Interviewer: The target is 2-amino-4-hydroxy-6-hydroxymethyldihydropteridine pyrophosphokinase from Parvularculaceae.

Target sequence: MILVGMGSNLPFCGMEPPSVLQFALDAIARTVDVSAVSRLYRAPSWPDPSLPPYANAVAMVTTQKSPQALLAALRRIENAFSRRRTDPNAPRTLDLDLLVYGEQIMQGDTKEALKLPHPGIAERDFVLAPICDIAPDWRHPLSGCRADDLLSGLQPVSALPMEEFHLTLGPRTARQPTLWRD

Starting minibinder: HPLTIREMFEKVKKEVLKKAKKLGISKEDVAIVEFVYENAAKLVPYFTEDTVEVFYDMLMGFVEKKAKEQQ

Predicted starting complex, target first:
Amino acid sequence: MILVGMGSNLPFCGMEPPSVLQFALDAIARTVDVSAVSRLYRAPSWPDPSLPPYANAVAMVTTQKSPQALLAALRRIENAFSRRRTDPNAPRTLDLDLLVYGEQIMQGDTKEALKLPHPGIAERDFVLAPICDIAPDWRHPLSGCRADDLLSGLQPVSALPMEEFHLTLGPRTARQPTLWRD
Amino acid sequence: HPLTIREMFEKVKKEVLKKAKKLGISKEDVAIVEFVYENAAKLVPYFTEDTVEVFYDMLMGFVEKKAKEQQ
């Protein structure tokens, strides 16, 4: 089981955050197989709730990429939406996180190192609620706790489903070489 | 031979719209592709080759998904 977190709280290229996530999902699906996607959730920005609220979702993917290779592919997509480099504290237009990669536990010894499971999962309703849509029986490999039990412990829950927008999955498409590379 | 970033991004538009026409994508969905492309074109000076490749994947992924939804 491999879970990817998605978040956006700023428009990009005329797309509002729900559409930003849909286009990001379409890009992900050309890189790896996407087997499931959660509902979209609206959540307050953290730590500063005065910033625009987030649209959040989780995707379940299947790939032969290593955890590091998958993270690199997600970072390439994320960076394409992060065109503004003038203010490192500016809200990001797209956040992609590798949340879970099977039963793997990776602690990392640097701040850039990949950590698995993602260290914030157990404390974030905007991650756990979408996880519960597609994998309610997922168990945190360190605590053994189910996703739905972890979510129950986070009261009050501020992440709410967005009923007016639904993420859709496209065809499973192998990525083709680009015309300028072959 | 190597293309400039701008030339690569122009190829993205051409190839995505060619695919959209071949697959019979609705005029509304073609307009979405053109809208996203036109907004992104303002950012080309900040693009790398990887950025252009991601835009190709996003727009092509959208077109392919819309074609499946019409079938």

All structures and outcomes here come from computational predictions of the interface, not from measurements.

What does Phe62Val do to the binder?

Designer: The modelled interaction gets much weaker. Phe62, in the binder's third helix, lies against the target's Phe23, and with valine there is no reliable bound arrangement. The short side chain probably cannot cover that aromatic surface. The starting design remains the current lead.

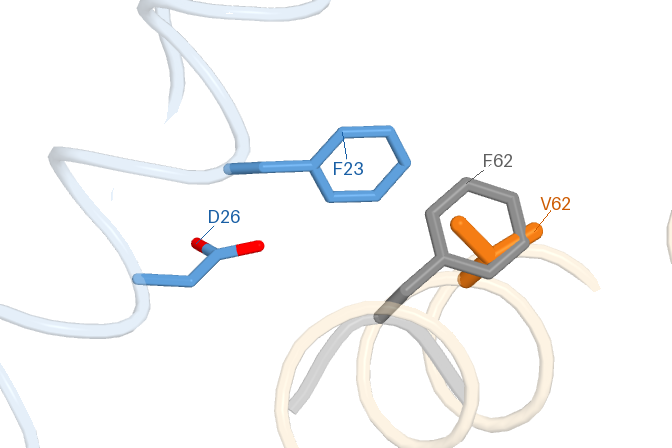
Phe62Val beside target Phe23 and Asp26, with the old side chain gray, the new one orange and target residues blue. Throughout, dashed lines are the polar contacts of just the one model drawn; a bond that most other predictions lack is treated as absent in the text.

Interviewer: What about Lys68Tyr?

Designer: Predicted affinity is much higher, making this variant the current lead. Near the end of the third helix, lysine touches the target's Pro171, while tyrosine covers Gly170 too. A flat ring plausibly suits this glycine-proline loop better than a flexible, charged chain. The gain comes even though binder Asp57 loses its salt bridge to target Arg175.

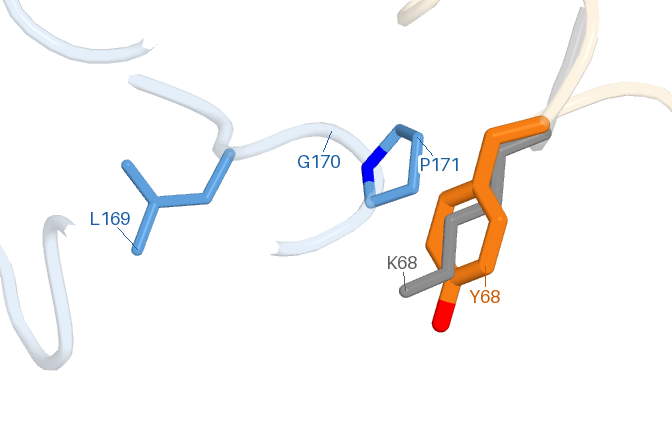
Lys68Tyr with target Leu169, Gly170 and Pro171.

Interviewer: And Met8Leu + Thr51Ile?

Designer: That variant scores below the current lead, so it is dropped. Leu8, in the first helix, reaches the target's Trp180, which methionine does not steadily touch in the current lead. Ile51 rests on target Ala80, as threonine does. Other contacts shift, with binder Val52 leaving Trp180 and Val36 leaving target Phe23. This variant alone cannot separate the two replacements.

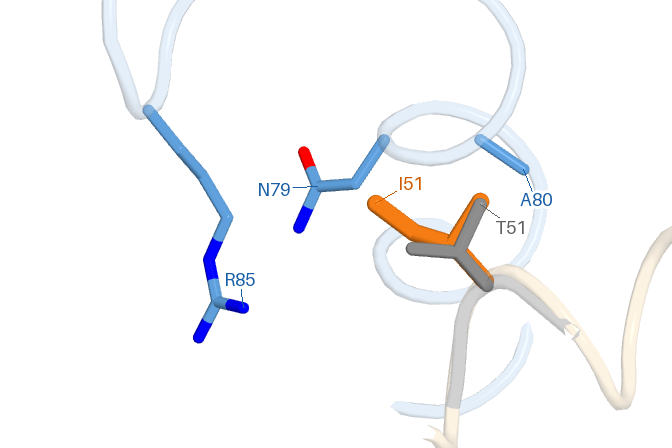
Thr51Ile with target Asn79, Ala80 and Arg85.

Interviewer: What happens with Met8Leu by itself?

Designer: Again the modelled interaction gets weaker, so leucine is enough to cause a setback, and methionine stays. Leu8 meets the target's Trp180 while binder Val52 loses it, and binder Val36 and Lys65 lose target Phe23 and Asp26, respectively. In this design, the branched side chain may shift how the helices sit.

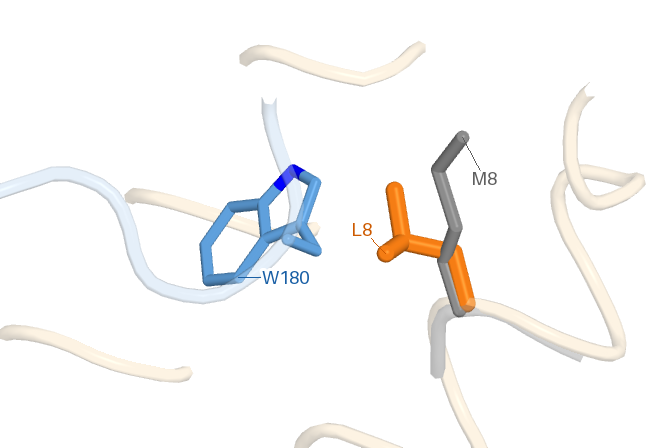
Met8Leu beside target Trp180.

Interviewer: How does Asp57His + Leu59Lys fare?

Designer: It scores far below the current lead and is discarded. No dependable complex emerges. Binder Asp57 forms a salt bridge with the target's Arg30, which histidine cannot reproduce. Leu59 only grazes target Phe23, but lysine would bring a charge close to that hydrophobic surface. Either change could be responsible.

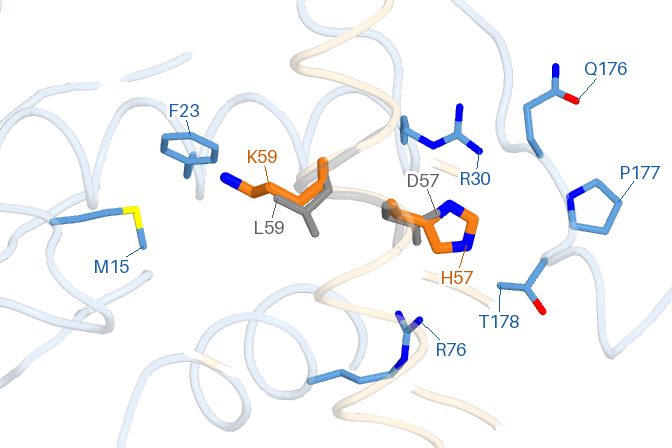
Asp57His + Leu59Lys laid onto the earlier design's pose, with target Met15, Phe23, Arg30, Arg76 and Gln176 to Thr178.

Interviewer: What comes of Lys65Thr?

Designer: Predicted affinity is essentially unchanged, and the current lead stays. Binder Lys65 stretches along target Thr168, Leu169 and Gly170, hydrogen bonding to Thr168 and pairing with Asp26. The shorter threonine still touches Thr168 and swaps the Asp26 salt bridge for a hydrogen bond. Binder Asp57 also regains target Arg175, which may compensate. A positive charge is evidently not essential at position 65.

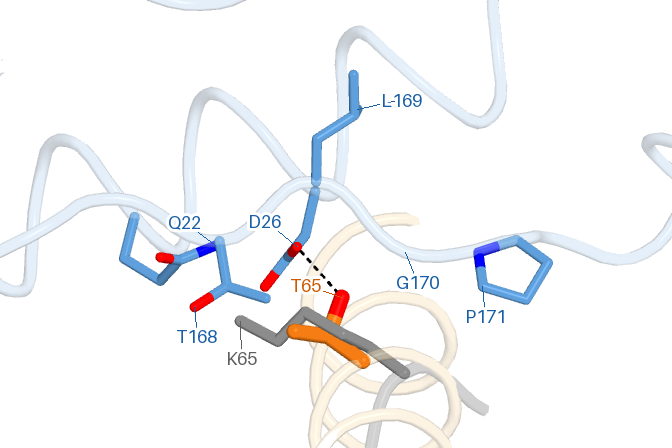
Lys65Thr with target Gln22, Asp26 and Thr168 to Pro171.

Interviewer: And Lys65Phe + Tyr68Glu?

Designer: The modelled interaction becomes far weaker, and neither replacement is kept. The binder's placement is too uncertain to read new contacts. Phenylalanine lacks the polar group that lysine or threonine offers the target's Asp26, and glutamate removes the ring covering target Gly170 and Pro171. Both are plausible costs, but their shares are unknown.

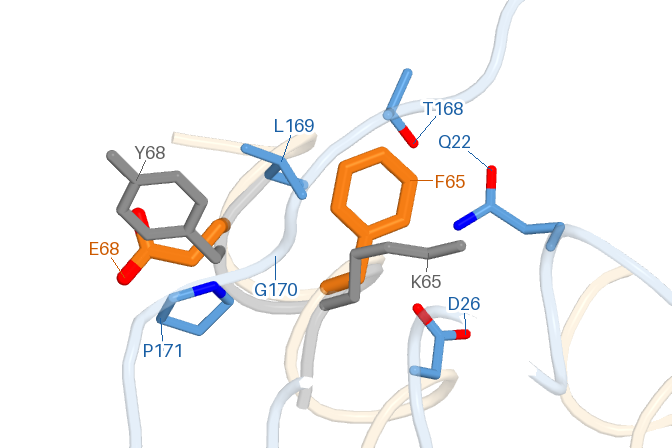
Lys65Phe + Tyr68Glu with target Gln22, Asp26 and Thr168 to Pro171.

Interviewer: What does Thr51Ile + Lys65Arg give?

Designer: Higher predicted affinity, and both replacements go into the current lead. Ile51 offers the target's Ala80 a fully nonpolar side chain in place of threonine. Arg65 preserves lysine's contacts, including the salt bridge to target Asp26 and the hydrogen bond to Thr168, and also reaches Gln22. Its broad guanidinium group may suit this polar patch, but neither replacement appears alone, so the credit belongs to the pair.

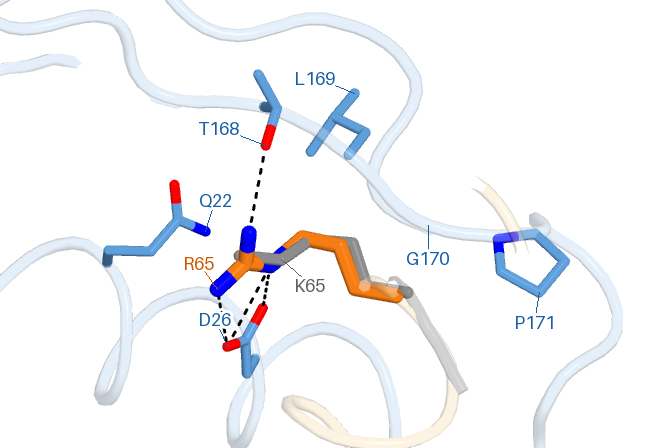
Lys65Arg with target Gln22, Asp26 and Thr168 to Pro171.

Interviewer: How about Gly61Glu?

Designer: This variant scores far below the current lead and is set aside. Binder Gly61 only skims the target's Asp26 and Arg30. Glutamate presses against both and forms a salt bridge with Arg30, but binder Arg65 loses packing against Asp26, Met60 against Arg30, and Phe55 against target Cys13. The added side chain probably crowds a close approach, and its charge may also repel Asp26.

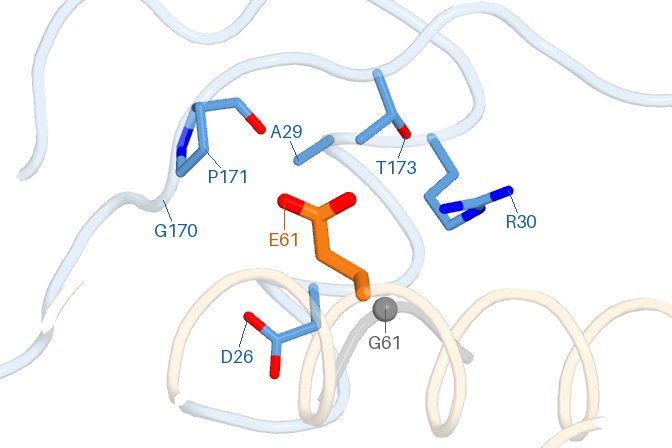
Gly61Glu with target Asp26, Ala29, Arg30, Gly170, Pro171 and Thr173.

Interviewer: And Gly61Tyr?

Designer: Predicted affinity is much lower here too, so glycine stays. The binder no longer settles into a credible position on the target. Since an acidic side chain and a neutral ring both fare badly, lack of room beside target Asp26 and Arg30 is the simplest shared explanation.

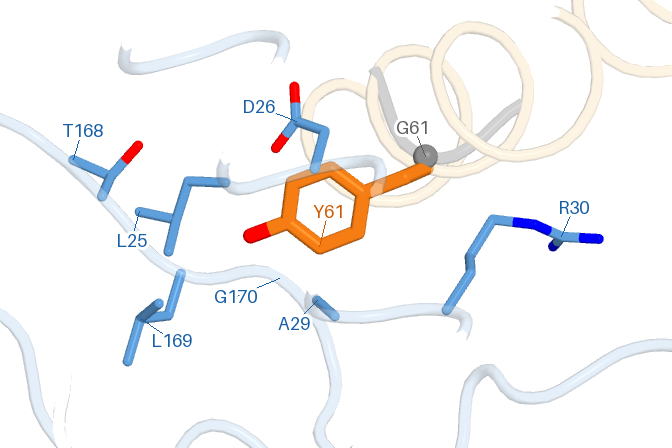
Gly61Tyr laid onto the earlier design's pose, with target Leu25, Asp26, Ala29, Arg30 and Thr168 to Gly170.

Interviewer: What is the effect of Asn39Leu?

Designer: The modelled interaction holds about steady, and asparagine is retained. Either side chain, projecting from the second helix, rests against the target's Cys13. Elsewhere, gains and losses mix: binder Phe55 picks up target Ala80, while Val36 loses target Phe23. Making this loop contact more hydrophobic brings no evident benefit.

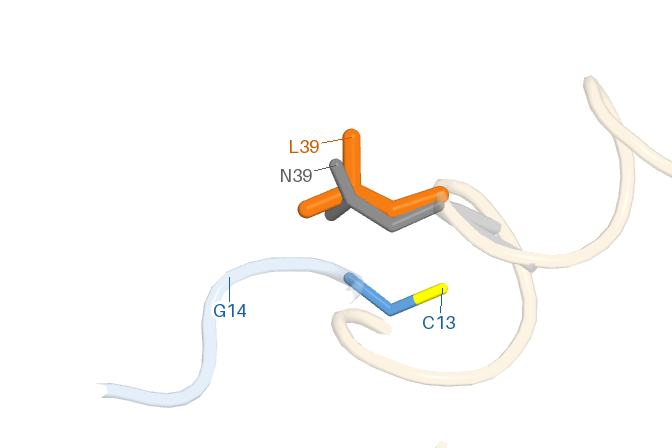
Asn39Leu with target Cys13 and Gly14.

Interviewer: What about Met8Leu + Ala31Lys?

Designer: It scores level with the current lead and is not adopted. Met8 now touches the target's Trp180, and leucine extends that contact to Arg181. Binder Lys11 gains hydrogen bonds to the backbone of both, but Glu49 and Val52 lose Trp180. Position 31, in the second helix, has no lasting target contact with either residue. Leucine's earlier penalty is absent, though the contacts do not show whether Lys31 or the changed lead accounts for that.

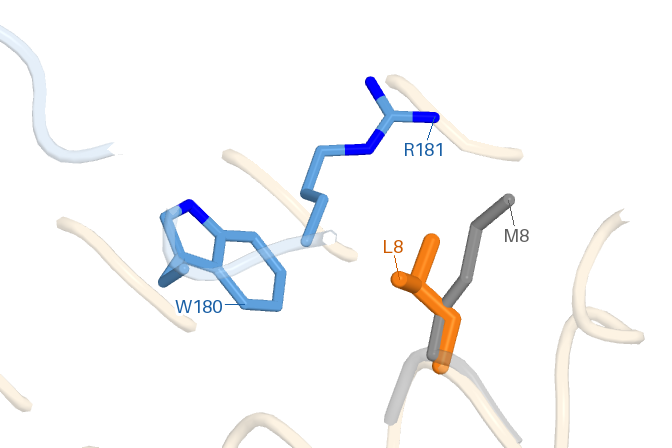
Met8Leu with target Trp180 and Arg181.

Interviewer: And Asp50Glu?

Designer: There is no appreciable change in predicted affinity, so aspartate remains. Early in the third helix, Asp50 forms a salt bridge with the target's Arg76. The longer glutamate lies against that arginine without the bridge. This particular pairing seems dispensable, perhaps because binder Glu53 also pairs with Arg76.

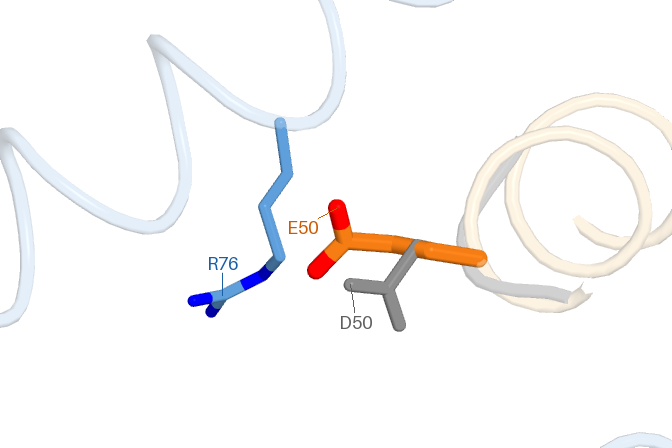
Asp50Glu beside target Arg76.

Interviewer: How does Tyr46Ala + Asp57Glu compare?

Designer: The two designs score about the same, and the current lead stands. Neither tyrosine nor alanine at binder position 46 steadily engages the target. Glu57 keeps aspartate's packing and salt bridge with target Arg30, suggesting that this flexible arginine accepts an acid of either length.

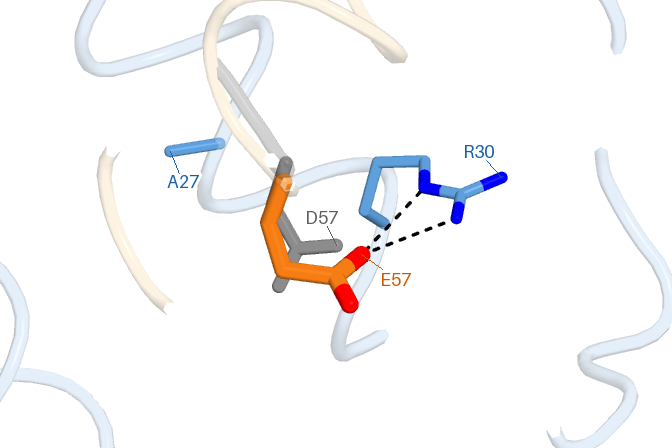
Asp57Glu with target Ala27 and Arg30.

Interviewer: And Glu15Phe + Phe35Tyr?

Designer: The modelled interaction is about as strong as before, and neither is carried forward. In the first helix, Phe15 keeps glutamate's contact with target Leu179 and adds Trp180. Binder Tyr56 also gains Trp180, but Glu49 and Glu53 lose it, so coverage appears to be redistributed. In the second helix, Tyr35 meets target Gly14 just as phenylalanine does.

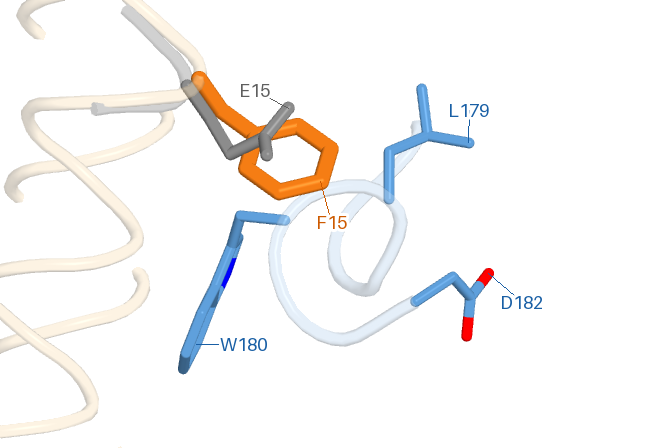
Glu15Phe with target Leu179, Trp180 and Asp182.

Interviewer: Which design comes out best overall?

Designer: The one carrying Thr51Ile + Lys65Arg + Lys68Tyr. Its predicted affinity is far higher than the starting design's, and its interface is modelled with confidence.

Final sequence: HPLTIREMFEKVKKEVLKKAKKLGISKEDVAIVEFVYENAAKLVPYFTEDIVEVFYDMLMGFVERKAYEQQ

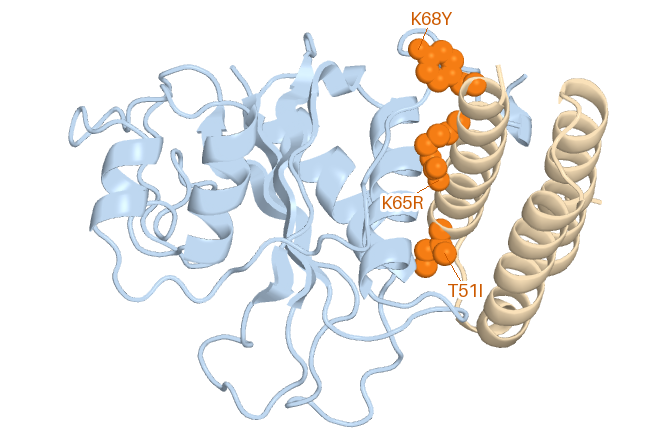
The final complex, with the target pale blue, the binder pale orange and side chains that differ from the start as orange spheres.

Interviewer: What does this target want from a binder?

Designer: The predictions favor an interface carried mainly by the third helix. The clearest preferences are a large aromatic side chain at binder position 62 against target Phe23, tyrosine at 68 over target Gly170 and Pro171, and glycine at 61. Position 65 suits a hydrogen bond donor facing target Asp26, with arginine favored in combination with isoleucine at 51 on target Ala80. An acid at 57, either aspartate or glutamate, complements target Arg30.

Binder Val54, Phe55 and Met58 supply further hydrophobic packing, and Glu49, Glu53 and Glu64 pair with target arginines, although no variant probes them. The replacements at 15, 35, 39 and 50 are tolerated without a gain.

The predictions argue against shrinking Phe62, adding bulk at 61, or making the paired changes that strip the acid from 57 or the ring from 68. They also caution against chasing individual contacts, since a new salt bridge at 61 or extra packing on target Trp180 can come at the expense of the surrounding fit.